Scientist: The target is 2-amino-4-hydroxy-6-hydroxymethyldihydropteridine pyrophosphokinase from Pseudomonadota, an enzyme of folate synthesis.

Target sequence: MSNALIAYIGIGANLGDARANVAEAVLRLGRMPDSAVEKVSSLYRTAPIDSSGDDYINAVVRIVTGLEAHALLAALHRIEAEHGRERPYRNAPRTLDLDLLLYDGQQIGTPLLQVPHPRLQQRAFVLVPLLELAPRIDIPGLGPARQFSAAVADQAISKIT

The starting design is a 65-residue minibinder: MSDEEFLDIVIVQMEKILREYRRERRERGRSGNDIEDLAELVREMAETLIDMIAMFLEEKRRERQ

Here is the predicted structure of the unmutated complex.
């Protein structure tokens, strides 16, 4: 692990037992190669994507990882896919999103991977739990993340734990 | 990675792109840019799929070494 770096992973789930799905995702993140979970934010409840969906449960996880950014992305994809195979019935919607938010201080711009994650500074369900873990964190290219708190203050979000 | 696992990952990622598109439309409300927004969605899905296939093929190549 000669190149271990800090990365931040966003978690979202909105169907089934969303709290249990988030907890399982954290465990699976800790089992990724060359990676360890360092800290997990509180869980937050936010509005669904559409008017008929369930609320989302969101969290952010800080990890230490020796994986390169695209290898980390691939590992996240595998966790999401494995979760999808555990659906309660055929055609059940998938309920787990894992997003790479920040990868050390890097800026990465490929179609597959954008780091910092696009619009993270515009969304309370990312920004609030991120600032819980790292109140003074910088968003590469934009400056301190805390400067965006006022811009998202009107977005409905509540801490669960 | 098996072909089946790769296909599952592709499906999951396309669904995420669609959810993000719907979220963005909700946040912005309707505007005069609906056709541009649709074009951006299609472009993002196509580019993502191309990159995922490339990563998969490279992984297969490394496994055969």
């Amino acid at each position: 692990m000669s190149n271990a770096l800090i990365a931040y992973i966003g978690i979202g789930a909105n169907l089934g037992d969303a709290r249990a799905n988030v907890a399982e995702a954290v465990l699976r993140l800790g089992r990724m190669p060359d990676s360890a979970v360092e800290k997990v934010s509180s869980l937050y409840r936010t509005a669904p994507i559409d008017s008929s969906g369930d609320d989302y449960i969101n969290a952010v996880v800080r990890i230490v990882t020796g994986l390169e950014a695209h290898a980390l992305l691939a590992a996240l994809h595998r966790i999401e896919a494995e979760h999808g195979r555990e659906r309660p019935y055929r055609n059940a919607p998938r309920t787990l999103d894992l997003d790479l938010l920040l990868y050390d201080g890097q800026q990465i711009g490929t179609p597959l991977l954008q780091v910092p994650h696009p619009r993270l500074q515009q969304r309370a369900f990312v920004l609030v739990p991120l600032l819980e873990l790292a109140p003074r964190i910088d968003i590469p290219g934009l400056g301190p993340a805390r400067q965006f708190s006022a811009a998202v203050a009107d977005q409905a979000i509540s801490k669960i734990t | 990675m098996s072909d089946e696992e790769f296909l599952d990952i592709v499906i999951v990622q396309m669904e995420k792109i669609l959810r993000e598109y719907r979220r963005e439309r909700r946040e912005r409300g309707r505007s005069g840019n609906d056709i541009e927004d649709l074009a951006e969605l299609v472009r993002e899905m196509a580019e993502t799929l191309i990159d995922m296939i490339a990563m998969f093929l490279e992984e297969k190549r490394r496994e055969r070494q």

How does it sit?

Colleague: Its first helix supplies most of the interface. Binder I9, V12 and Q13 lie against the target helix bearing H77, E80 and A81. Further along, binder K16 and R19 pair with target acids, while binder E20, E24 and E27 reach the target's loop arginines, R119 and R123. The second helix rests against target P111 and L112. None of these binders has been made or assayed, so every structure and outcome is computed.

Scientist: With that design as the baseline, take D8→L and M55→L. Binder D8 forms a salt bridge with target R85, and M55 touches target L112. Do these changes hurt or help?

Colleague: Neither, by prediction, so the baseline stays. L8 meets target H77 and R78, and L55 meets P111 and L112. The binder shifts, gaining contacts near its N-terminus but losing some at I9, V12 and Q13. The gains and losses may cancel.

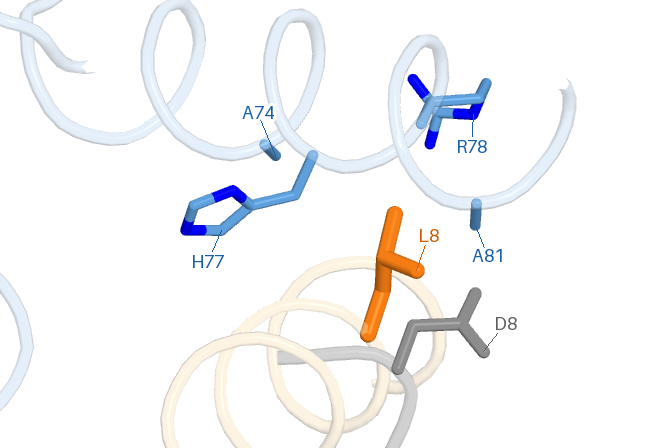
D8→L near target A74, H77, R78 and A81, with the old binder laid onto the new pose, the old side chain gray, the new one orange and target residues blue. Each close-up shows one of several predicted models, with close polar atoms joined by dashes; the description keeps to bonds found in a majority of the models.

Scientist: Binder Q13 lies against target H77 and hydrogen-bonds to it and to E80. What's the verdict on Q13→T?

Colleague: Unfavourable, with weaker predicted binding and no reliable placement. Threonine is probably too short to span both partners, and its branching suits a helix less well.

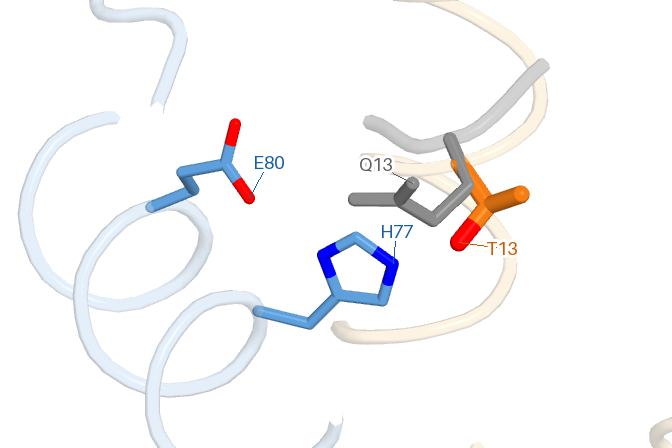
Q13→T beside target H77 and E80.

Scientist: Binder F56, in the second helix, has no lasting target contact. Rank F56→H against the baseline.

Colleague: The variant is predicted to bind more strongly and becomes the baseline. H56 also stays clear of the target. Binder E20 settles against target R119, while R23 and E24 lose some packing, but these contacts don't explain the gain.

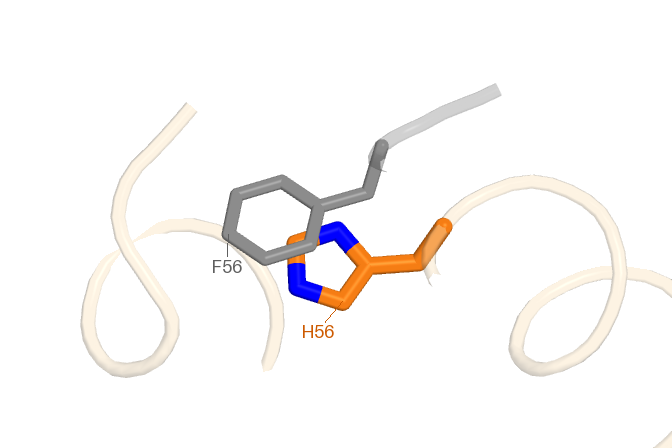
F56→H, with no target residue close enough to draw.

Scientist: Binder E5 pairs with target R78, and both E24 and E27 with target R123. How do E5→D, E24→Q and E27→F together affect recognition?

Colleague: Predicted recognition suffers badly, and the binding mode becomes uncertain. Shortening one acid and removing two plausibly weakens the attraction to arginines at both ends of the helix, though no single change can be blamed.

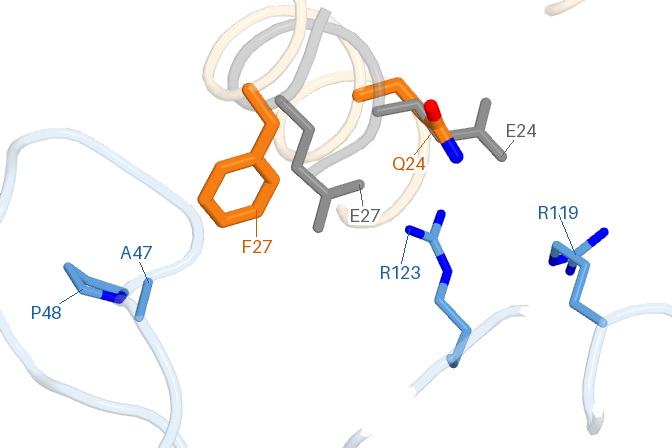
E27→F and E24→Q laid onto the earlier pose, near target A47, P48, R119 and R123.

Scientist: Binder V12 touches target E80. R19 lies against target I49 and T95 and forms a salt bridge with D97. Say whether V12→E with R19→T hurts or helps.

Colleague: It's predicted to hurt greatly, leaving no dependable pose. One change puts an acid beside target E80 and the other removes the charge partner of D97. Either could be costly on this acidic patch.

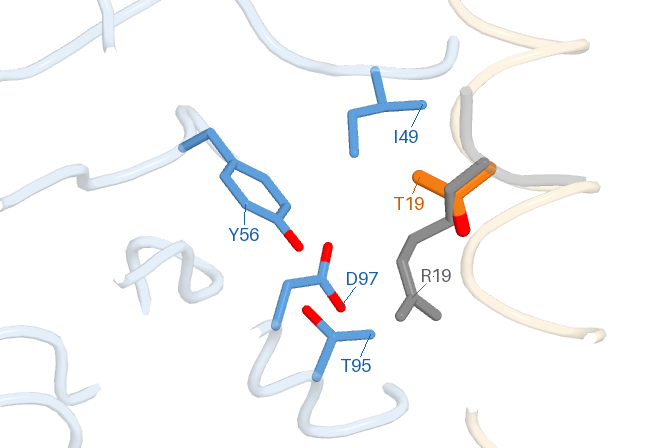
R19→T laid onto the earlier pose, near target I49, Y56, T95 and D97.

Scientist: Binder I9 nestles against target H77 and R78. Your verdict on I9→Q?

Colleague: Unfavourable: modelled binding weakens. Q9 keeps H77 but loses R78, and a new salt bridge from binder E15 to target R87 doesn't compensate. A nonpolar side chain probably fits better against the histidine ring and the arginine's hydrocarbon stem.

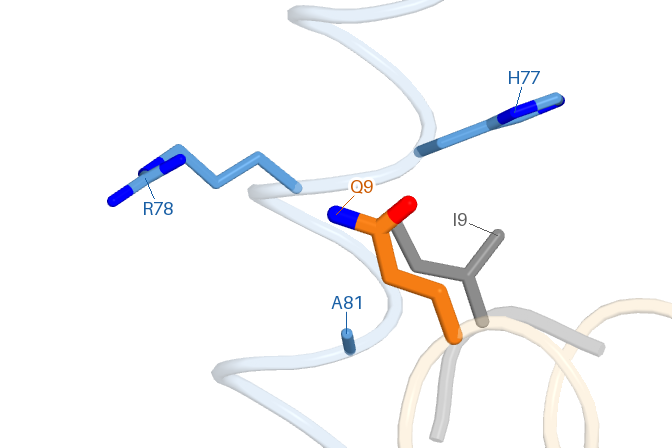
I9→Q beside target H77, R78 and A81.

Scientist: Binder T48 only grazes target L112. Which binds more strongly, T48→V or the baseline?

Colleague: The variant, in the prediction, so it is the new baseline. V48 brushes target P111 and L112, and binder E47 and M52 gain contact with that loop, as R23 does with target R123. Swapping a hydroxyl for a methyl keeps the shape and likely suits the loop's nonpolar surface.

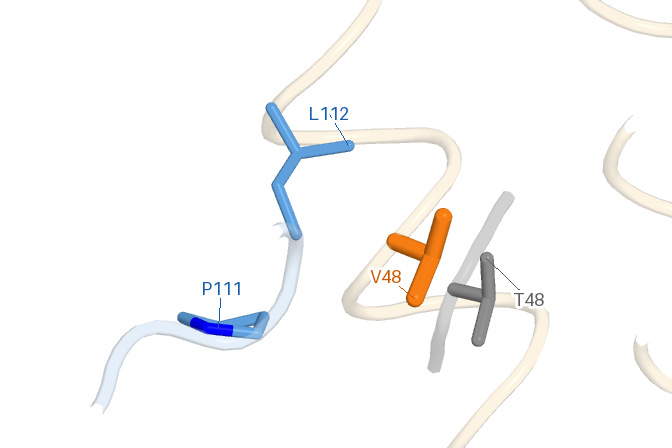
T48→V beside target P111 and L112.

Scientist: Binder Q13 still bonds to target H77 and E80, while R26 touches target I49 and hydrogen-bonds to its backbone. What do Q13→S and R26→K do to recognition?

Colleague: It's expected to suffer. S13 hardly reaches H77, K26 bonds to the backbone of target P48 instead, and binder V12 gains contact with target A81. I suspect the lost glutamine bonds, although K26 could contribute.

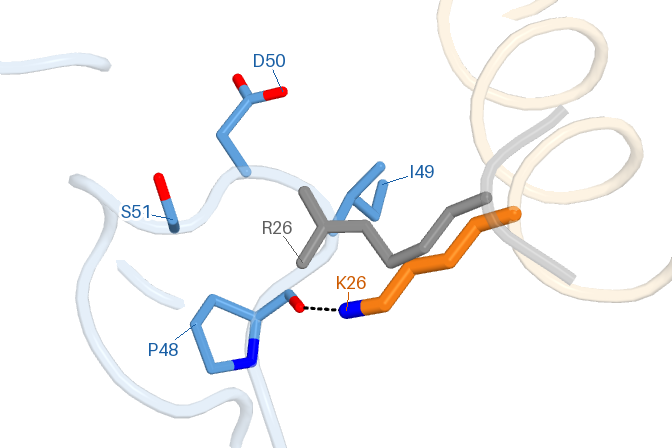
R26→K near target P48, I49, D50 and S51.

Scientist: Binder I9 contacts target H77 and R78, and R22 pairs with target D50. Does I9→H with R22→N hurt or help?

Colleague: It hurts predicted binding severely, and no trustworthy pose emerges. A polar replacement at position 9 may again fit poorly, but asparagine also gives up the charge at 22, so the causes can't be separated.

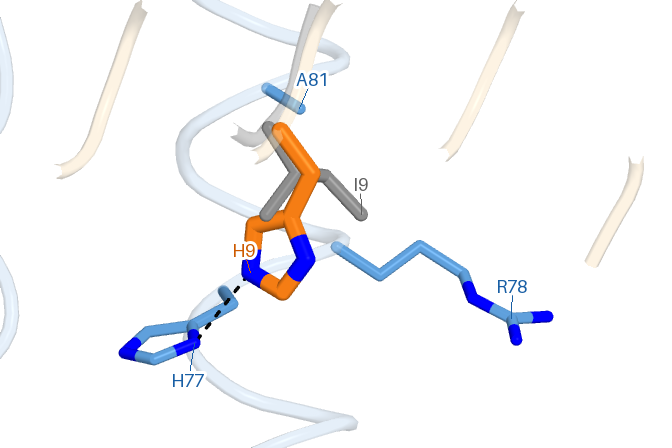
I9→H beside target H77, R78 and A81.

Scientist: Binder E47 rests against target P111, and V48 lightly touches P111 and L112. What's the verdict on E47→R with V48→A?

Colleague: Unfavourable, with lower predicted affinity. R47 finds no stable contact, A48 only skims L112, and binder M52 loses L112 too. The second helix seems to loosen its hold on the loop.

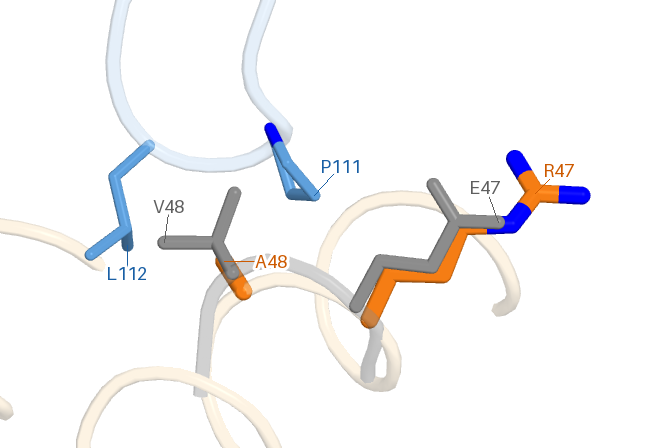
V48→A and E47→R near target P111 and L112.

Scientist: Binder V12 now grazes target E80 and A81, R19 meets target I49, T95 and D97, and E27 pairs with target R123. Rank the combination V12→I, R19→K and E27→F against the baseline.

Colleague: The baseline is predicted to bind far more strongly, and the variant's placement is uncertain. Keeping a positive charge at 19 isn't enough in this combination. Lysine lacks arginine's broad bonding group, but the extra bulk at 12 or the lost acid at 27 could equally be responsible.

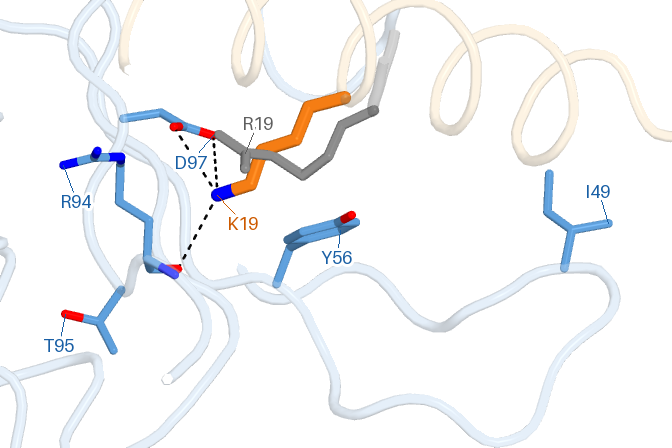
R19→K near target I49, Y56, R94, T95 and D97.

Scientist: Return to binder Q13 and its bonds with target H77 and E80. I wonder how Q13→L affects recognition.

Colleague: Computed recognition falls sharply, with no credible pose. Leucine favours helices and offers similar bulk, but its side chain can't hydrogen-bond. Together with threonine, this suggests the site needs both reach and a polar tip.

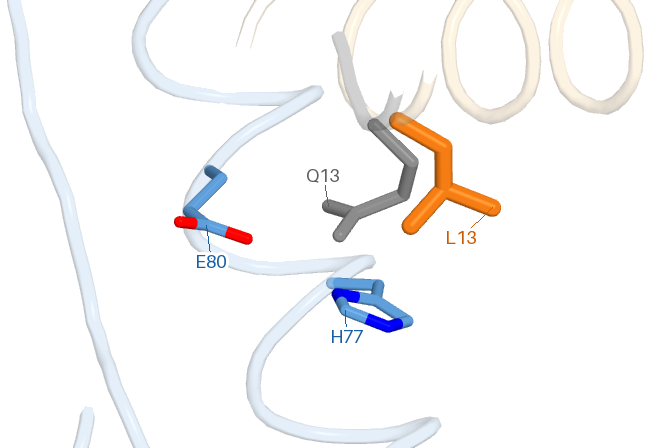
Q13→L beside target H77 and E80.

Scientist: Binder E20 pairs with target R119 and R123, and E27 with R123. R23 lies against target I49, F125 and the like-charged R123. Do E20→T, R23→K and E27→K hurt or help?

Colleague: They're predicted to hurt. T20 scarcely reaches R123, and both lysines touch just I49. Binder E24 picks up R123, while R22 loses target D50. Withdrawing acids from an arginine-rich surface is a likely cost, and so is the lost packing at 23.

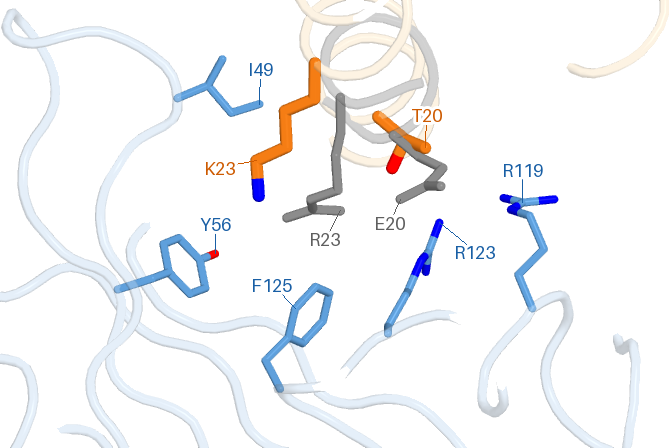
R23→K and E20→T near target I49, Y56, R119, R123 and F125.

Scientist: What's the verdict on Q13→N with E24→A? Binder Q13 bonds to target H77 and E80, and E24 currently pairs with target R119.

Colleague: Unfavourable, as modelled binding is weaker. N13 holds H77 but misses E80, and A24 merely brushes target R123. Binder K16, R19 and E20 lose some packing, although E15 gains a salt bridge to target R94. Asparagine looks too short, but the missing acid may matter too.

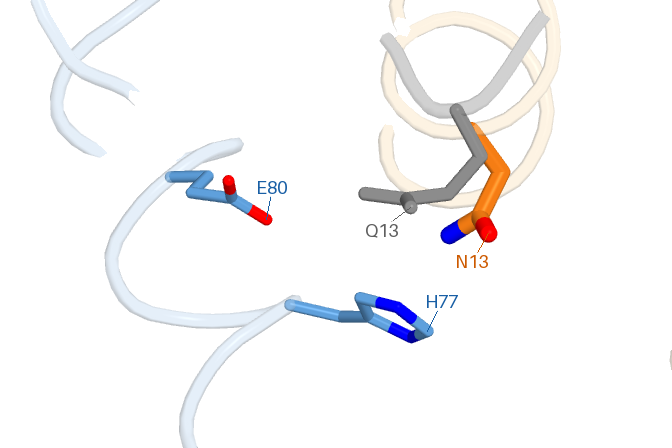
Q13→N beside target H77 and E80.

Scientist: Binder E44 makes no consistent target contact, and D51 sits against target P111 and L112. How does E44→L with D51→E rank against the baseline?

Colleague: The variant is predicted to be stronger and takes over as the baseline. L44 stays off the target, while E51 touches L112 and hydrogen-bonds to its backbone and to target T110. Binder V48 closes in on target P111, and M55 on H70. Glutamate's extra reach is a plausible reason, though it isn't tried alone.

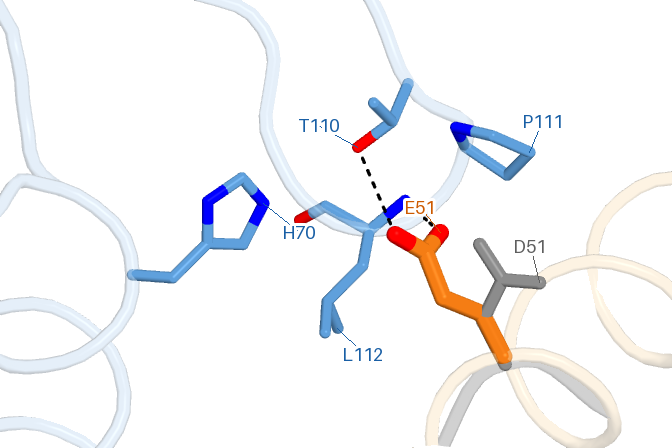
D51→E near target H70, T110, P111 and L112.

Scientist: Binder M1 grazes target R78. R26 lies against target I49 and D50 and bonds to the I49 backbone. What do M1→Y and R26→W do to recognition?

Colleague: It suffers greatly in the prediction. Y1 contacts target A74 and R78 and bonds to the A74 backbone, but binder I9 loses R78. W26 touches I49 without the hydrogen bond. The new contacts may come at the expense of more useful ones.

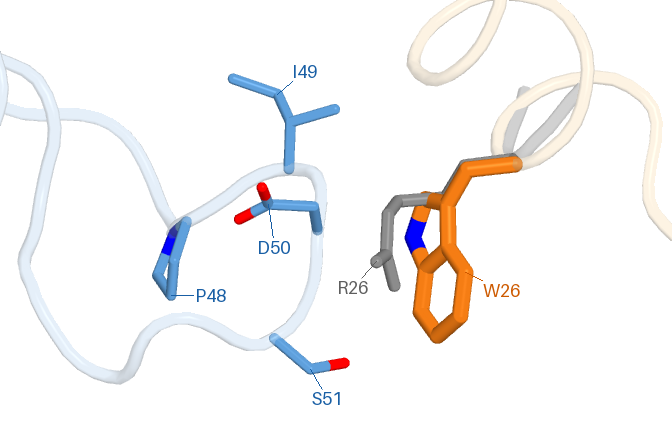
R26→W near target P48, I49, D50 and S51.

Scientist: Binder E15 just reaches target R94, I35 has no regular target contact, and M55 touches target H70. Say whether E15→D, I35→P and M55→L hurt or help.

Colleague: Together they help predicted binding, and all enter the baseline. D15 and P35 make no lasting target contact, and L55 only brushes target H70 and L112, so the contacts don't account for it. Proline near the start of the second helix might steady the binder's shape, but that is conjecture.

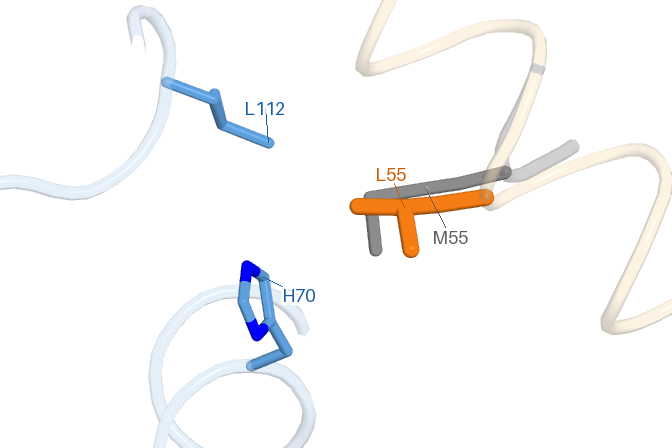
M55→L near target H70 and L112.

Scientist: Neither binder R25 nor R28 holds a contact with the target. What's the verdict on R25→M with R28→E?

Colleague: Favourable: predicted binding improves, and both are kept. M25 stays clear of the target, while E28 forms a salt bridge with target R119. Binder E27 also gains R119 as E20 lets it go. Less positive charge near the target's arginines probably helps, though the credit belongs to the pair.

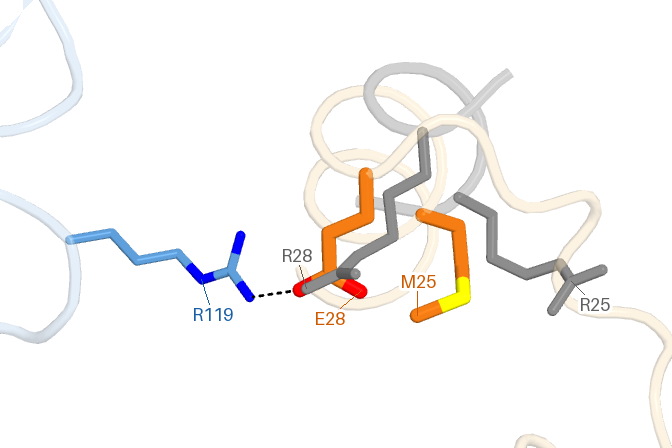
R28→E and R25→M, shown with target R119.

Scientist: Which design comes out best overall?

Colleague: That last one, which carries E15→D, R25→M, R28→E, I35→P, E44→L, T48→V, D51→E, M55→L and F56→H. It has a confidently modelled interface and is predicted to bind far better than the start.

Final sequence: MSDEEFLDIVIVQMDKILREYRREMREEGRSGNDPEDLAELVRLMAEVLIEMIALHLEEKRRERQ

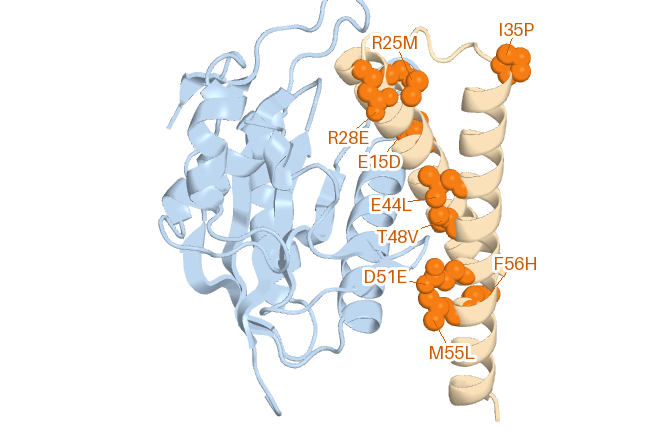
The final complex, with the target pale blue, the binder pale orange and the side chains that differ from the start as orange spheres.

Scientist: So what does this target want from a binder?

Colleague: The predictions favour a first helix with nonpolar I9 against target H77 and R78, and Q13 reaching both H77 and E80. Those two have support from single changes. Next come positive side chains: binder K16 for target E80 and D99, and R19 for D97. K16 is never varied and R19 only in combinations, so their importance is less certain. Further along, acids at binder positions 20, 24, 27 and 28 suit target R119 and R123, while R23 and R26 lie against target F125 and I49 respectively.

On the second helix, the predictions favour valine at 48 against target P111 and L112. Glutamate at 51, bonding to target H70, T110 and the L112 backbone, probably helps as well.

They argue against shortening Q13 or making it nonpolar, and against polar replacements for I9. On the weaker evidence of combined changes, they also discourage replacing R19 or R26, putting an acid beside target E80, and stripping away the acids that face the target's arginines.